Our starting design is a nanobody set against a putative DnaT-like domain-containing protein from Pseudomonadota.

The target: MSLDVETGTGSATAESYASVADADTRLSALGLTNWATLSTAEKEEALRRATVHMIRAYRNRWRGTRINSTQALDWPRYEVCVDGYPVDSDIVPADIRNACIDLALKAAAGDLAPDIERAVIREKVGPIETEYSAHAHQATQYRAIDMMLAPYLKGSSAMMRLVRA

The starting nanobody: QVQLQESGGGLVQAGGSLRLSCAVSGSIFKIHFTDWYRQAPGKQRELVASLFMNWGSEYADSVKGRFTITRDNAKNTVYLQMNSLKPEDTAVYYCHANIQTSPSGIDSYDYWGQGTQVTVSS

Backbone model:
Amino acid sequence: MSLDVETGTGSATAESYASVADADTRLSALGLTNWATLSTAEKEEALRRATVHMIRAYRNRWRGTRINSTQALDWPRYEVCVDGYPVDSDIVPADIRNACIDLALKAAAGDLAPDIERAVIREKVGPIETEYSAHAHQATQYRAIDMMLAPYLKGSSAMMRLVRA
Amino acid sequence: QVQLQESGGGLVQAGGSLRLSCAVSGSIFKIHFTDWYRQAPGKQRELVASLFMNWGSEYADSVKGRFTITRDNAKNTVYLQMNSLKPEDTAVYYCHANIQTSPSGIDSYDYWGQGTQVTVSS
């Protein structure tokens, strides 16, 4: 059973931004040894779940455009600049790949939270504090990943992070 | 113009089953993912089941093993098979889909249905 990894070609069938080998390397280098106890099949499933989580969280929020109309995942992309430098349109950037890997570890542990932002879209929004609370809670759960991805998103952050007094 | 229409809700006894349908009509090139959400009175809307393309299924812990999401691409219809229903499954169930409407378009967008009531009596 092989994981179909997006390598920058704009694949119509890709299932993951990252390979198992990439995940093994990163998570070992970070000392996150629980990953190493998983079977290959468990790692592949975690990476698929992480990728779908990212698509649900960030679709239509990335800078630039997907490179073709049949592309399954949100990366690679045209017309993205980060820190004043263009991002190549034939790669999955390391930050996207690494976010996927970090989320895969959470998915394997059963800790992957639902996409709260989609749940809020249809709620009748009262005072700004209600919307702020829902978004702030979700953003705090995944703060490191949000910071990693912020340069690639429209408006530079998933939301304005409001500091509670 | 894309429209999502849920059907199949209703009143059912605890332990029973229902099958919700979500018919997707309009200009459809590719459905990227489909979801079922639910909202009980006084609670936040929660994701119940999700299907990316035809392989990336995910379920809320509260429904795992009891609910199954599927899609019939020929009919552009998404199903939620709900088995072993419990009173706490009582909610309005909403269909959601992320849809690309043109082969020449690159972007895909989110569409929501109006919801269908499911009531599980004890």
């Amino acid at each position: 059973m092989s994981l179909d990894v997006e390598t920058g070609t704009g694949s119509a069938t890709a299932e993951s931004y990252a390979s198992v080998a990439d995940a093994d390397t990163r998570l070992s280098a970070l000392g996150l040894t629980n990953w190493a106890t998983l079977s290959t099949a468990e790692k592949e499933e975690a990476l698929r779940r992480a990728t779908v989580h990212m698509i649900r969280a960030y679709r239509n929020r990335w800078r630039g455009t997907r490179i073709n109309s049949t592309q399954a995942l949100d990366w690679p992309r045209y017309e993205v600049c980060v820190d004043g430098y263009p991002v190549d349109s034939d790669i999955v950037p390391a930050d996207i790949r690494n976010a996927c890997i970090d989320l895969a570890l959470k998915a394997a542990a059963g800790d992957l939270a639902p996409d709260i932002e989609r749940a809020v879209i249809r709620e009748k929004v009262g005072p700004i504090e209600t919307e702020y609370s829902a978004h702030a809670h979700q953003a705090t759960q995944y703060r490191a990943i949000d910071m990693m991805l912020a340069p690639y998103l429209k408006g530079s952050s998933a939301m304005m992070r409001l500091v509670r007094a | 113009q894309v429209q999502l229409q849920e059907s199949g809700g209703g009143l059912v006894q605890a332990g029973g089953s229902l099958r919700l349908s979500c018919a997707v009509s309009g200009s459809i090139f590719k459905i990227h993912f489909t979801d079922w959400y639910r909202q009980a009175p006084g609670k936040q809307r929660e994701l119940v089941a999700s299907l990316f393309m035809n392989w990336g299924s995910e379920y809320a812990d509260s429904v795992k093993g009891r609910f199954t999401i599927t899609r019939d691409n020929a009919k552009n219809t998404v199903y939620l098979q709900m088995n072993s229903l419990k009173p706490e499954d009582t909610a309005v169930y909403y269909c959601h889909a992320n849809i690309q409407t043109s082969p020449s378009g690159i972007d895909s967008y989110d569409y929501w249905g109006q919801g269908t009531q499911v009531t599980v009596s004890s």

Residues are numbered sequentially along each chain, not by an antibody scheme. Every structure and outcome here is computed, with effects on binding inferred from models of the complex rather than measured.

The nanobody lies across an arginine-rich surface. Its F33, F52 and W55 cover a helical patch around the target's V52 and I55, while its D35 and E58 form salt bridges with the target's R56 and R49. Its H32, N98 and S108 hydrogen-bond to the target's R59, and CDR3 follows the target loop from R66 to S69. Every change that follows is in the nanobody.

## Round 1

We begin with F33L, G56D and D110K, which are predicted to destabilize the complex severely. No reliable binding arrangement emerges. In CDR1, F33 had rested against the target's I55, whereas G56 and D110 only grazed the target. Losing the ring may matter, as may adding a lysine near an already positive surface. We keep the starting design.

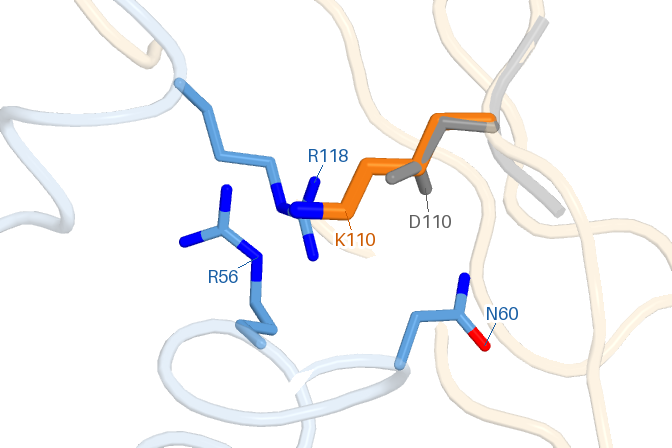
D110K is laid onto the earlier pose near the target's R56, N60 and R118, with the old side chain gray, the new one orange and target residues blue. Only one of the repeated predictions is pictured each time, with dashes for its possible hydrogen bonds; only those that persist from model to model count as bonds in the text.

## Round 2

With D35K, W55N and Y109N, the design underperforms badly in silico, and the changes are dropped. The model cannot place it with confidence. D35K puts a positive charge where an acid paired with the target's R56, and W55N removes a broad ring from the target's E15, R48 and V52. Either could be costly; Y109 had little contact to lose.

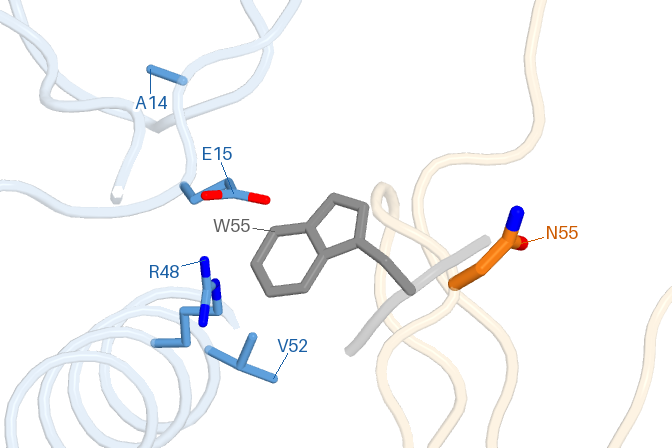
W55N is laid onto the earlier pose beside the target's E15, R48 and V52.

## Round 3

F29T, H32S and I106T leave predicted stability about level. In CDR1, S32 gives up histidine's hydrogen bond to the target's R59. In CDR3, T106 still holds the target's R66 but lets go of N68. The nanobody resettles, and its F33 reaches the target's V52, perhaps offsetting the losses. The starting design stays.

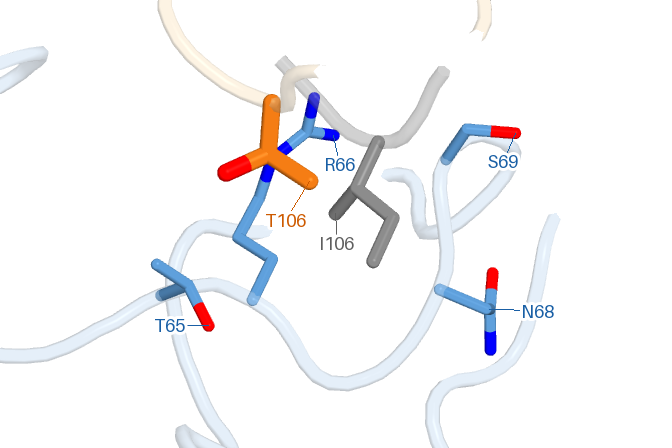
I106T is shown with the target's T65, R66, N68 and S69.

## Round 4

Next come F52Y, I106D, D107Y and S108T, and this variant outperforms the start in silico. In CDR2, Y52 stays against the target's V52 and I55, and its added hydroxyl allows a hydrogen bond to the backbone of A72. D106 forms salt bridges with the target's R66 and R77. Y107 leans on the target's N60, while T108 keeps a backbone bond there but loses serine's bond to R59.

The nanobody also moves, so no single change can take the credit. All four carry forward as the best design so far.

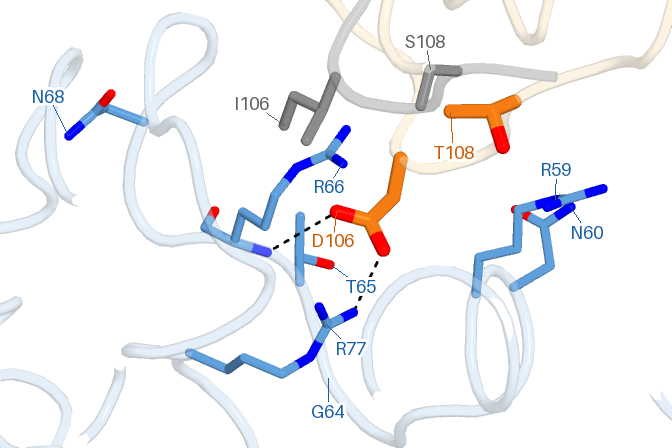
I106D and S108T are shown with the target's R59, N60, R66 and R77.

## Round 5

The combination of F29L, M53G and Y107E is predicted to destabilize the complex. L29 loses phenylalanine's contact with the target's S69, and G53 no longer brushes A72. E107 trades the ring's contact with the target's N60 for a salt bridge to K154, which apparently does not make up the difference. The round 4 design stands.

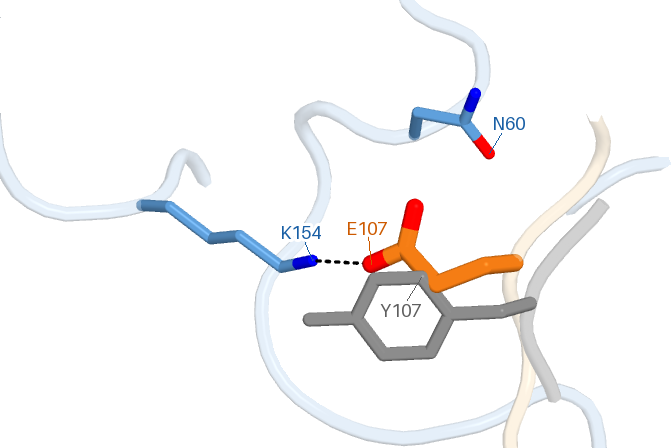
Y107E is shown with the target's N60 and K154.

## Round 6

P103S, G105N and D106Y, all in CDR3, together outperform the best design so far in silico. The local contacts do not explain it: Y106 surrenders the salt bridges and only skims the target's T65 and R66, while S103 and N105 make little or no contact.

Elsewhere, the nanobody adjusts so that its H32 and Y52 both hydrogen-bond to the target's R59. The benefit may therefore be indirect. We carry all three changes forward.

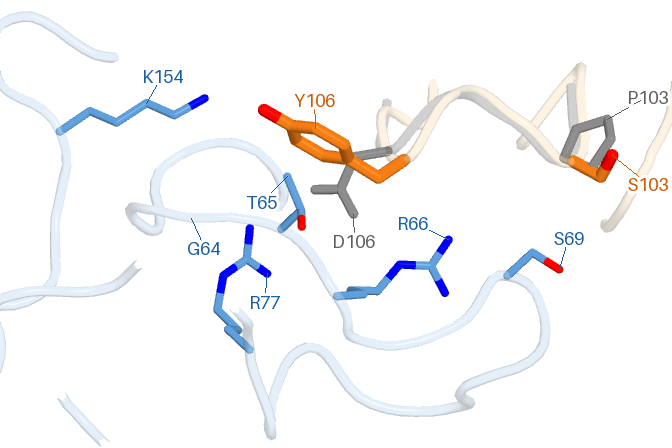
D106Y and P103S are shown with the target's T65, R66, S69 and R77.

## Round 7

A large destabilization is predicted for K30G, D35N and Y107I, so we set them aside. G30 loses lysine's hydrogen bond to the backbone of the target's T70, and I107 abandons the target's N60 and K154. N35 is about the size of aspartate but uncharged, so the salt bridge to the target's R56 disappears. That suggests the charge matters, though the losses come together.

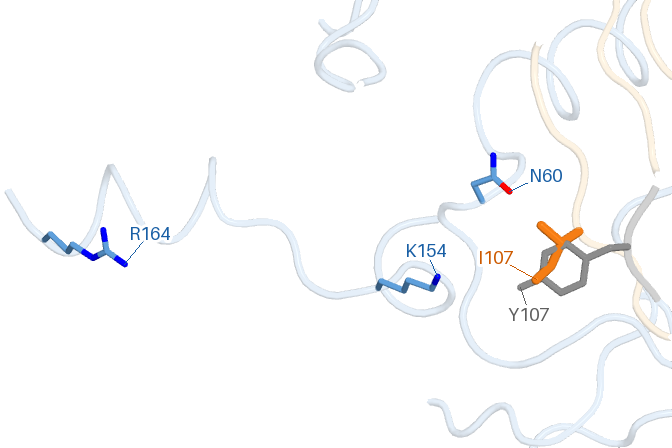
Y107I is shown with the target's N60, K154 and R164.

## Round 8

Now we try H32F, M53L and G56F, which are predicted to stabilize the complex. F32 lies against the target's R59 without histidine's hydrogen bond, and L53 preserves the contact with A72.

The biggest difference is in CDR2, where glycine had hardly reached the target and F56 now covers its R48, R49 and V52. Arginine offers a flat head and a hydrocarbon stem, both good partners for a ring. That is a plausible source of the gain, though it is not tested alone. This becomes the best design so far.

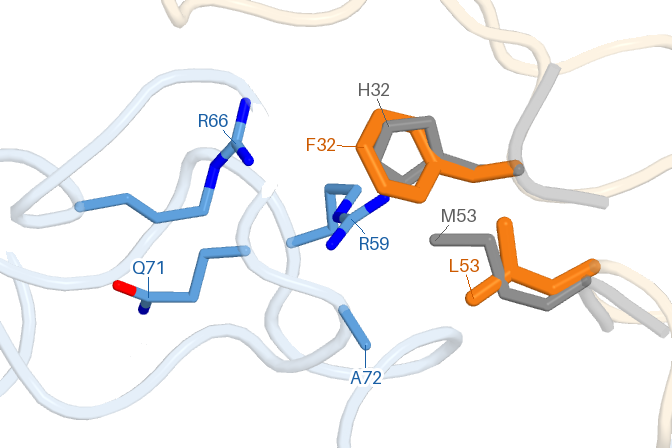
H32F and M53L are shown with the target's R59, R66, Q71 and A72.

## Round 9

F32K, F33P, L53I and S103P underperform by a wide margin in silico and are discarded. No dependable pose is found. Lysine brings like charge toward the target's R59, while proline removes the ring lying across V52, I55 and R56 and may distort CDR1. Both are more obvious suspects than the modest swap at 53 or the restored proline at 103.

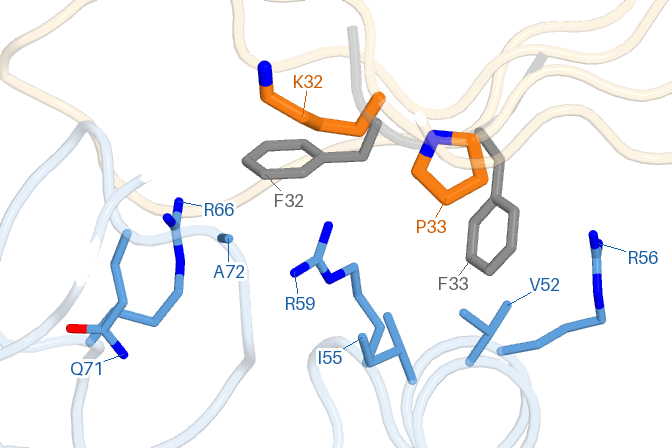
F33P and F32K are laid onto the earlier pose near the target's V52, I55, R56 and R59.

## Round 10

Together, Y52L, N98L and Y106F are predicted to destabilize the complex greatly. In the round 8 design, Y106 sits along the target's R66, N68 and S69, and F106 keeps those contacts. L52 still meets the target's V52 and I55 but loses the hydrogen bonds to R59 and A72, and L98 loses its own to R59. Hydrophobic contact seems a poor substitute for these polar partners, and we keep none of the changes.

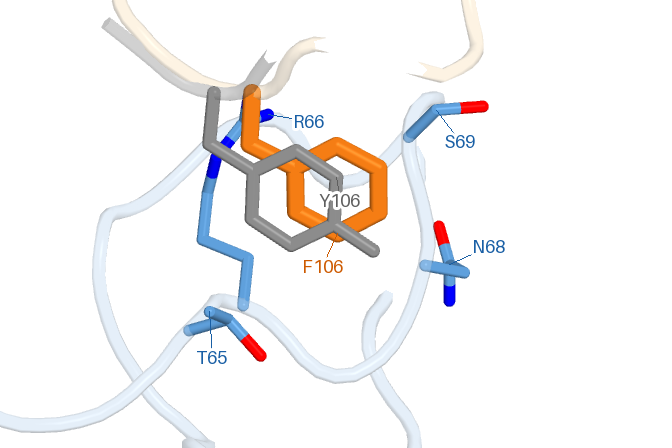
Y106F is shown by the target's R66, N68 and S69, with the old binder laid onto the new pose.

## Round 11

The variant with F29S, W55K and Y107L underperforms in silico and is not kept. K55 forms a salt bridge with the target's E15 but gives up tryptophan's coverage of R48 and V52. S29 leaves the target's S69 and T70, and L107 scarcely reaches N60. The new charge pair appears too little to repay the lost aromatic surface.

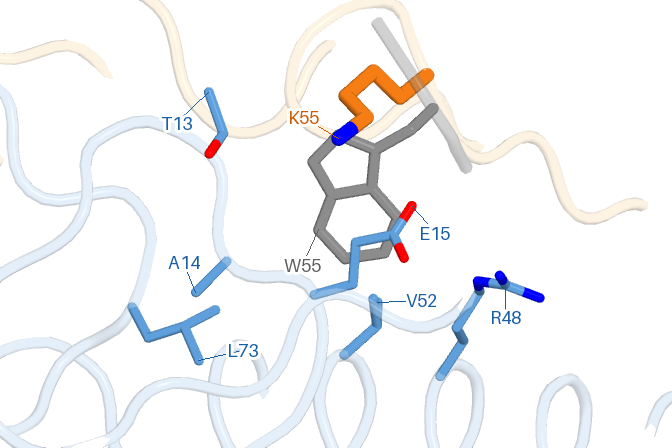
W55K is shown with the target's E15, R48 and V52.

## Round 12

For F32Y, D35Y, F56W and Y106K, the prediction is a less stable complex. Y32 adds a hydrogen bond to the target's R66, and W56 extends to E45. But Y35 forfeits the salt bridge to the target's R56, K106 leaves N68 and S69, and the nanobody's Y37 and N98 lose hydrogen bonds as it repositions. Those losses may mask any benefit of the larger rings. We stay with round 8.

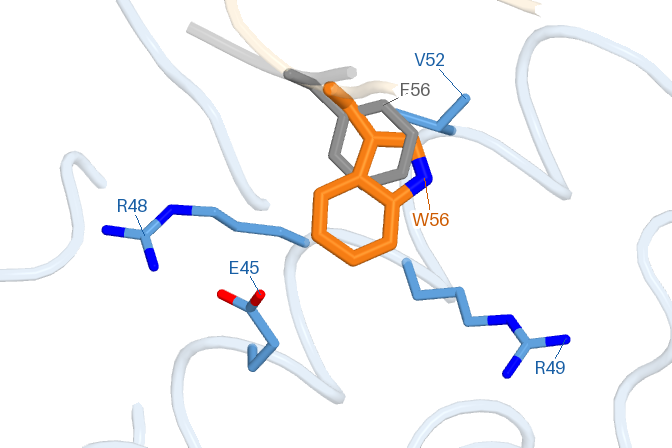
F56W is shown with the target's E45, R48, R49 and V52.

## Round 13

W55L, S103G, Y106N and Y107S underperform heavily in silico and go no further. L55 only brushes the target's T13 to E15, leaving R48 and V52, so hydrophobicity without tryptophan's reach seems insufficient. G103 and S107 make no lasting contact. N106 gains a hydrogen bond to the backbone of the target's R66, which does not rescue the design.

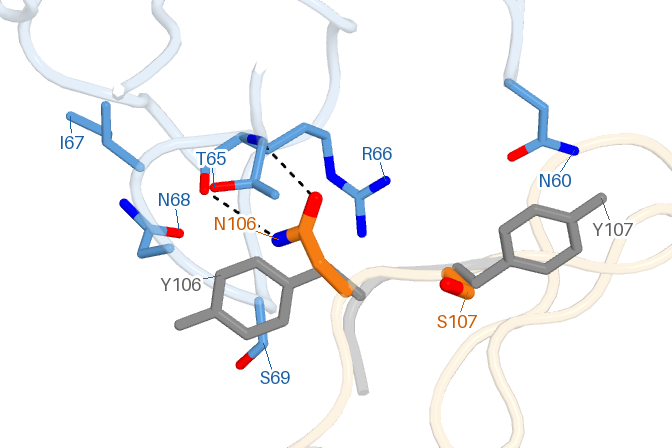
Y106N and Y107S are shown with the target's N60, T65, R66 and N68.

## Round 14

With F33W, Y106V and T108I, predicted stability is essentially unchanged. W33 covers the target's V52 and R56, though no longer I55. V106 retreats to the target's T65, and I108 keeps the contact with R59 and the backbone bond to N60. Another aromatic seems acceptable at 33, and tyrosine looks dispensable at 106. Round 8 remains the best design so far.

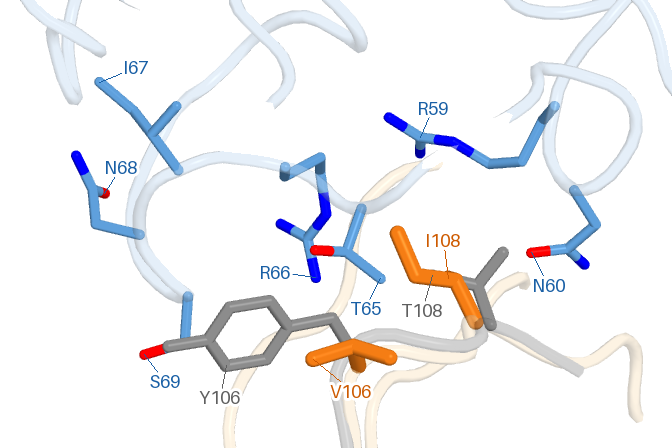
Y106V and T108I are shown with the target's R59, N60, T65 and R66.

## Round 15

F29L, K30N, N54D and Y106D perform about the same in silico and are not adopted. L29 loses its hold on the target loop, N30 bonds to the backbone of the target's S69 instead of T70, and position 54 stays clear of the interface. D106 restores the salt bridges to the target's R66 and R77 without a net gain. Since F29L is tolerated here, its companions may explain round 5.

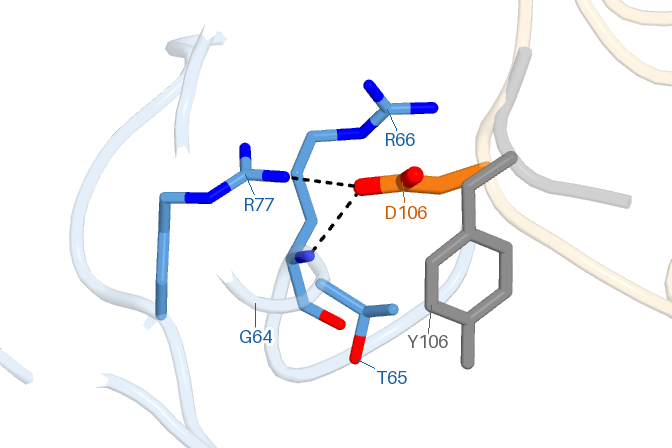
Y106D is shown by the target's T65, R66 and R77, with the old binder laid onto the new pose.

## Round 16

Y52E, N98Y and Y106S are predicted to destabilize the complex sharply, and we drop them. The model finds no convincing fit. Glutamate places a charge by the target's hydrophobic V52 and I55, and tyrosine may crowd the spot where N98 bonded to R59. Position 106 has tolerated smaller residues, making it the less likely cause.

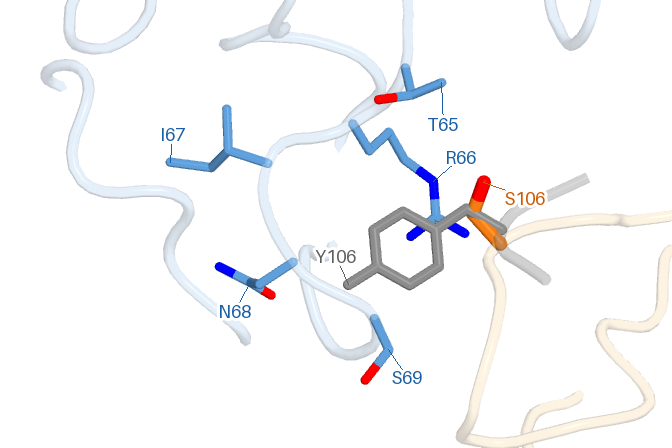
Y106S is laid onto the earlier pose beside the target's R66, N68 and S69.

## Round 17

The set F33N, L53Y, S103Y and Y107D underperforms drastically in silico, so round 8 holds. Again the placement is unreliable. The changes strip rings from the target's V52, I55 and R56 and from N60, while adding bulk near A72 and S69. Lost packing and crowding are both possible explanations.

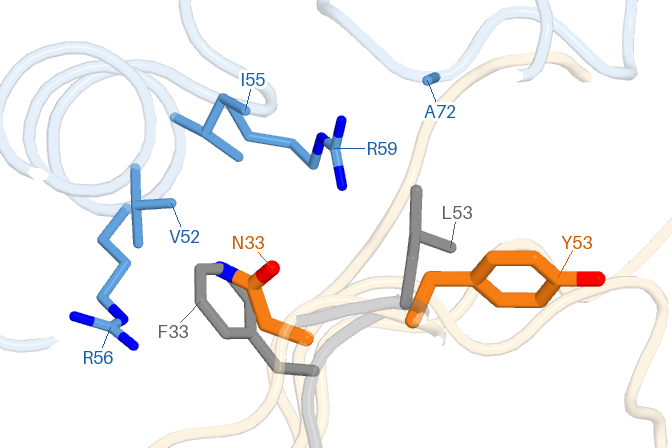
F33N and L53Y are shown with the target's V52, I55, R56 and A72.

## Round 18

A far less stable complex is predicted with F33L, Y52Q and Y106W, and they are not retained. No trustworthy arrangement appears. Positions 33 and 52 both lose the rings that covered the target's V52 and I55, a likely cause, although we cannot separate it from the added bulk at 106.

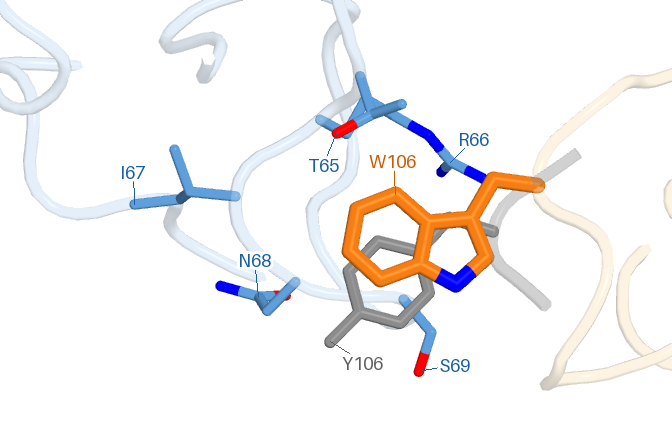
Y106W is shown with the target's T65, R66, N68 and S69.

## What the target wants

The round 8 design is the best overall. It far outperforms the start in silico, with a confidently modelled interface, and carries H32F, F52Y, M53L, G56F, P103S, G105N, I106Y, D107Y and S108T.

Its sequence: QVQLQESGGGLVQAGGSLRLSCAVSGSIFKIFFTDWYRQAPGKQRELVASLYLNWFSEYADSVKGRFTITRDNAKNTVYLQMNSLKPEDTAVYYCHANIQTSSSNYYTYDYWGQGTQVTVSS

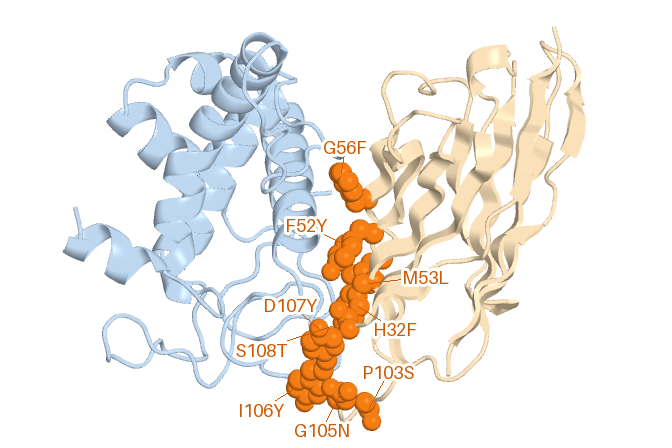
The whole final complex is shown with the target pale blue, the binder pale orange and side chains that differ from the start as orange spheres.

Because changes always came in groups, these lessons are inferences. The predictions favor aromatic cover over the target's V52, I55 and neighboring arginines: phenylalanine or tryptophan at nanobody position 33, tryptophan at 55 and phenylalanine at 56. At 52 they favor tyrosine, which combines that cover with hydrogen bonding.

They also favor well-placed polar partners. The nanobody's D35 pairs with the target's R56, supported by Y37 and S50, and its E58 pairs with R49. Its N98 bonds to the target's R59, with F32 alongside, while its Y107 and T108 hold N60. Positions 29 and 106 appear more forgiving.

The models argue against removing the charge at 35, replacing the rings at 33, 52, 55 or 107 with non-aromatic side chains, or trading the hydrogen bond at 98 for bulk. Even on this arginine-rich target, a new salt bridge is no guarantee of better predicted binding, especially when it costs a well-seated ring.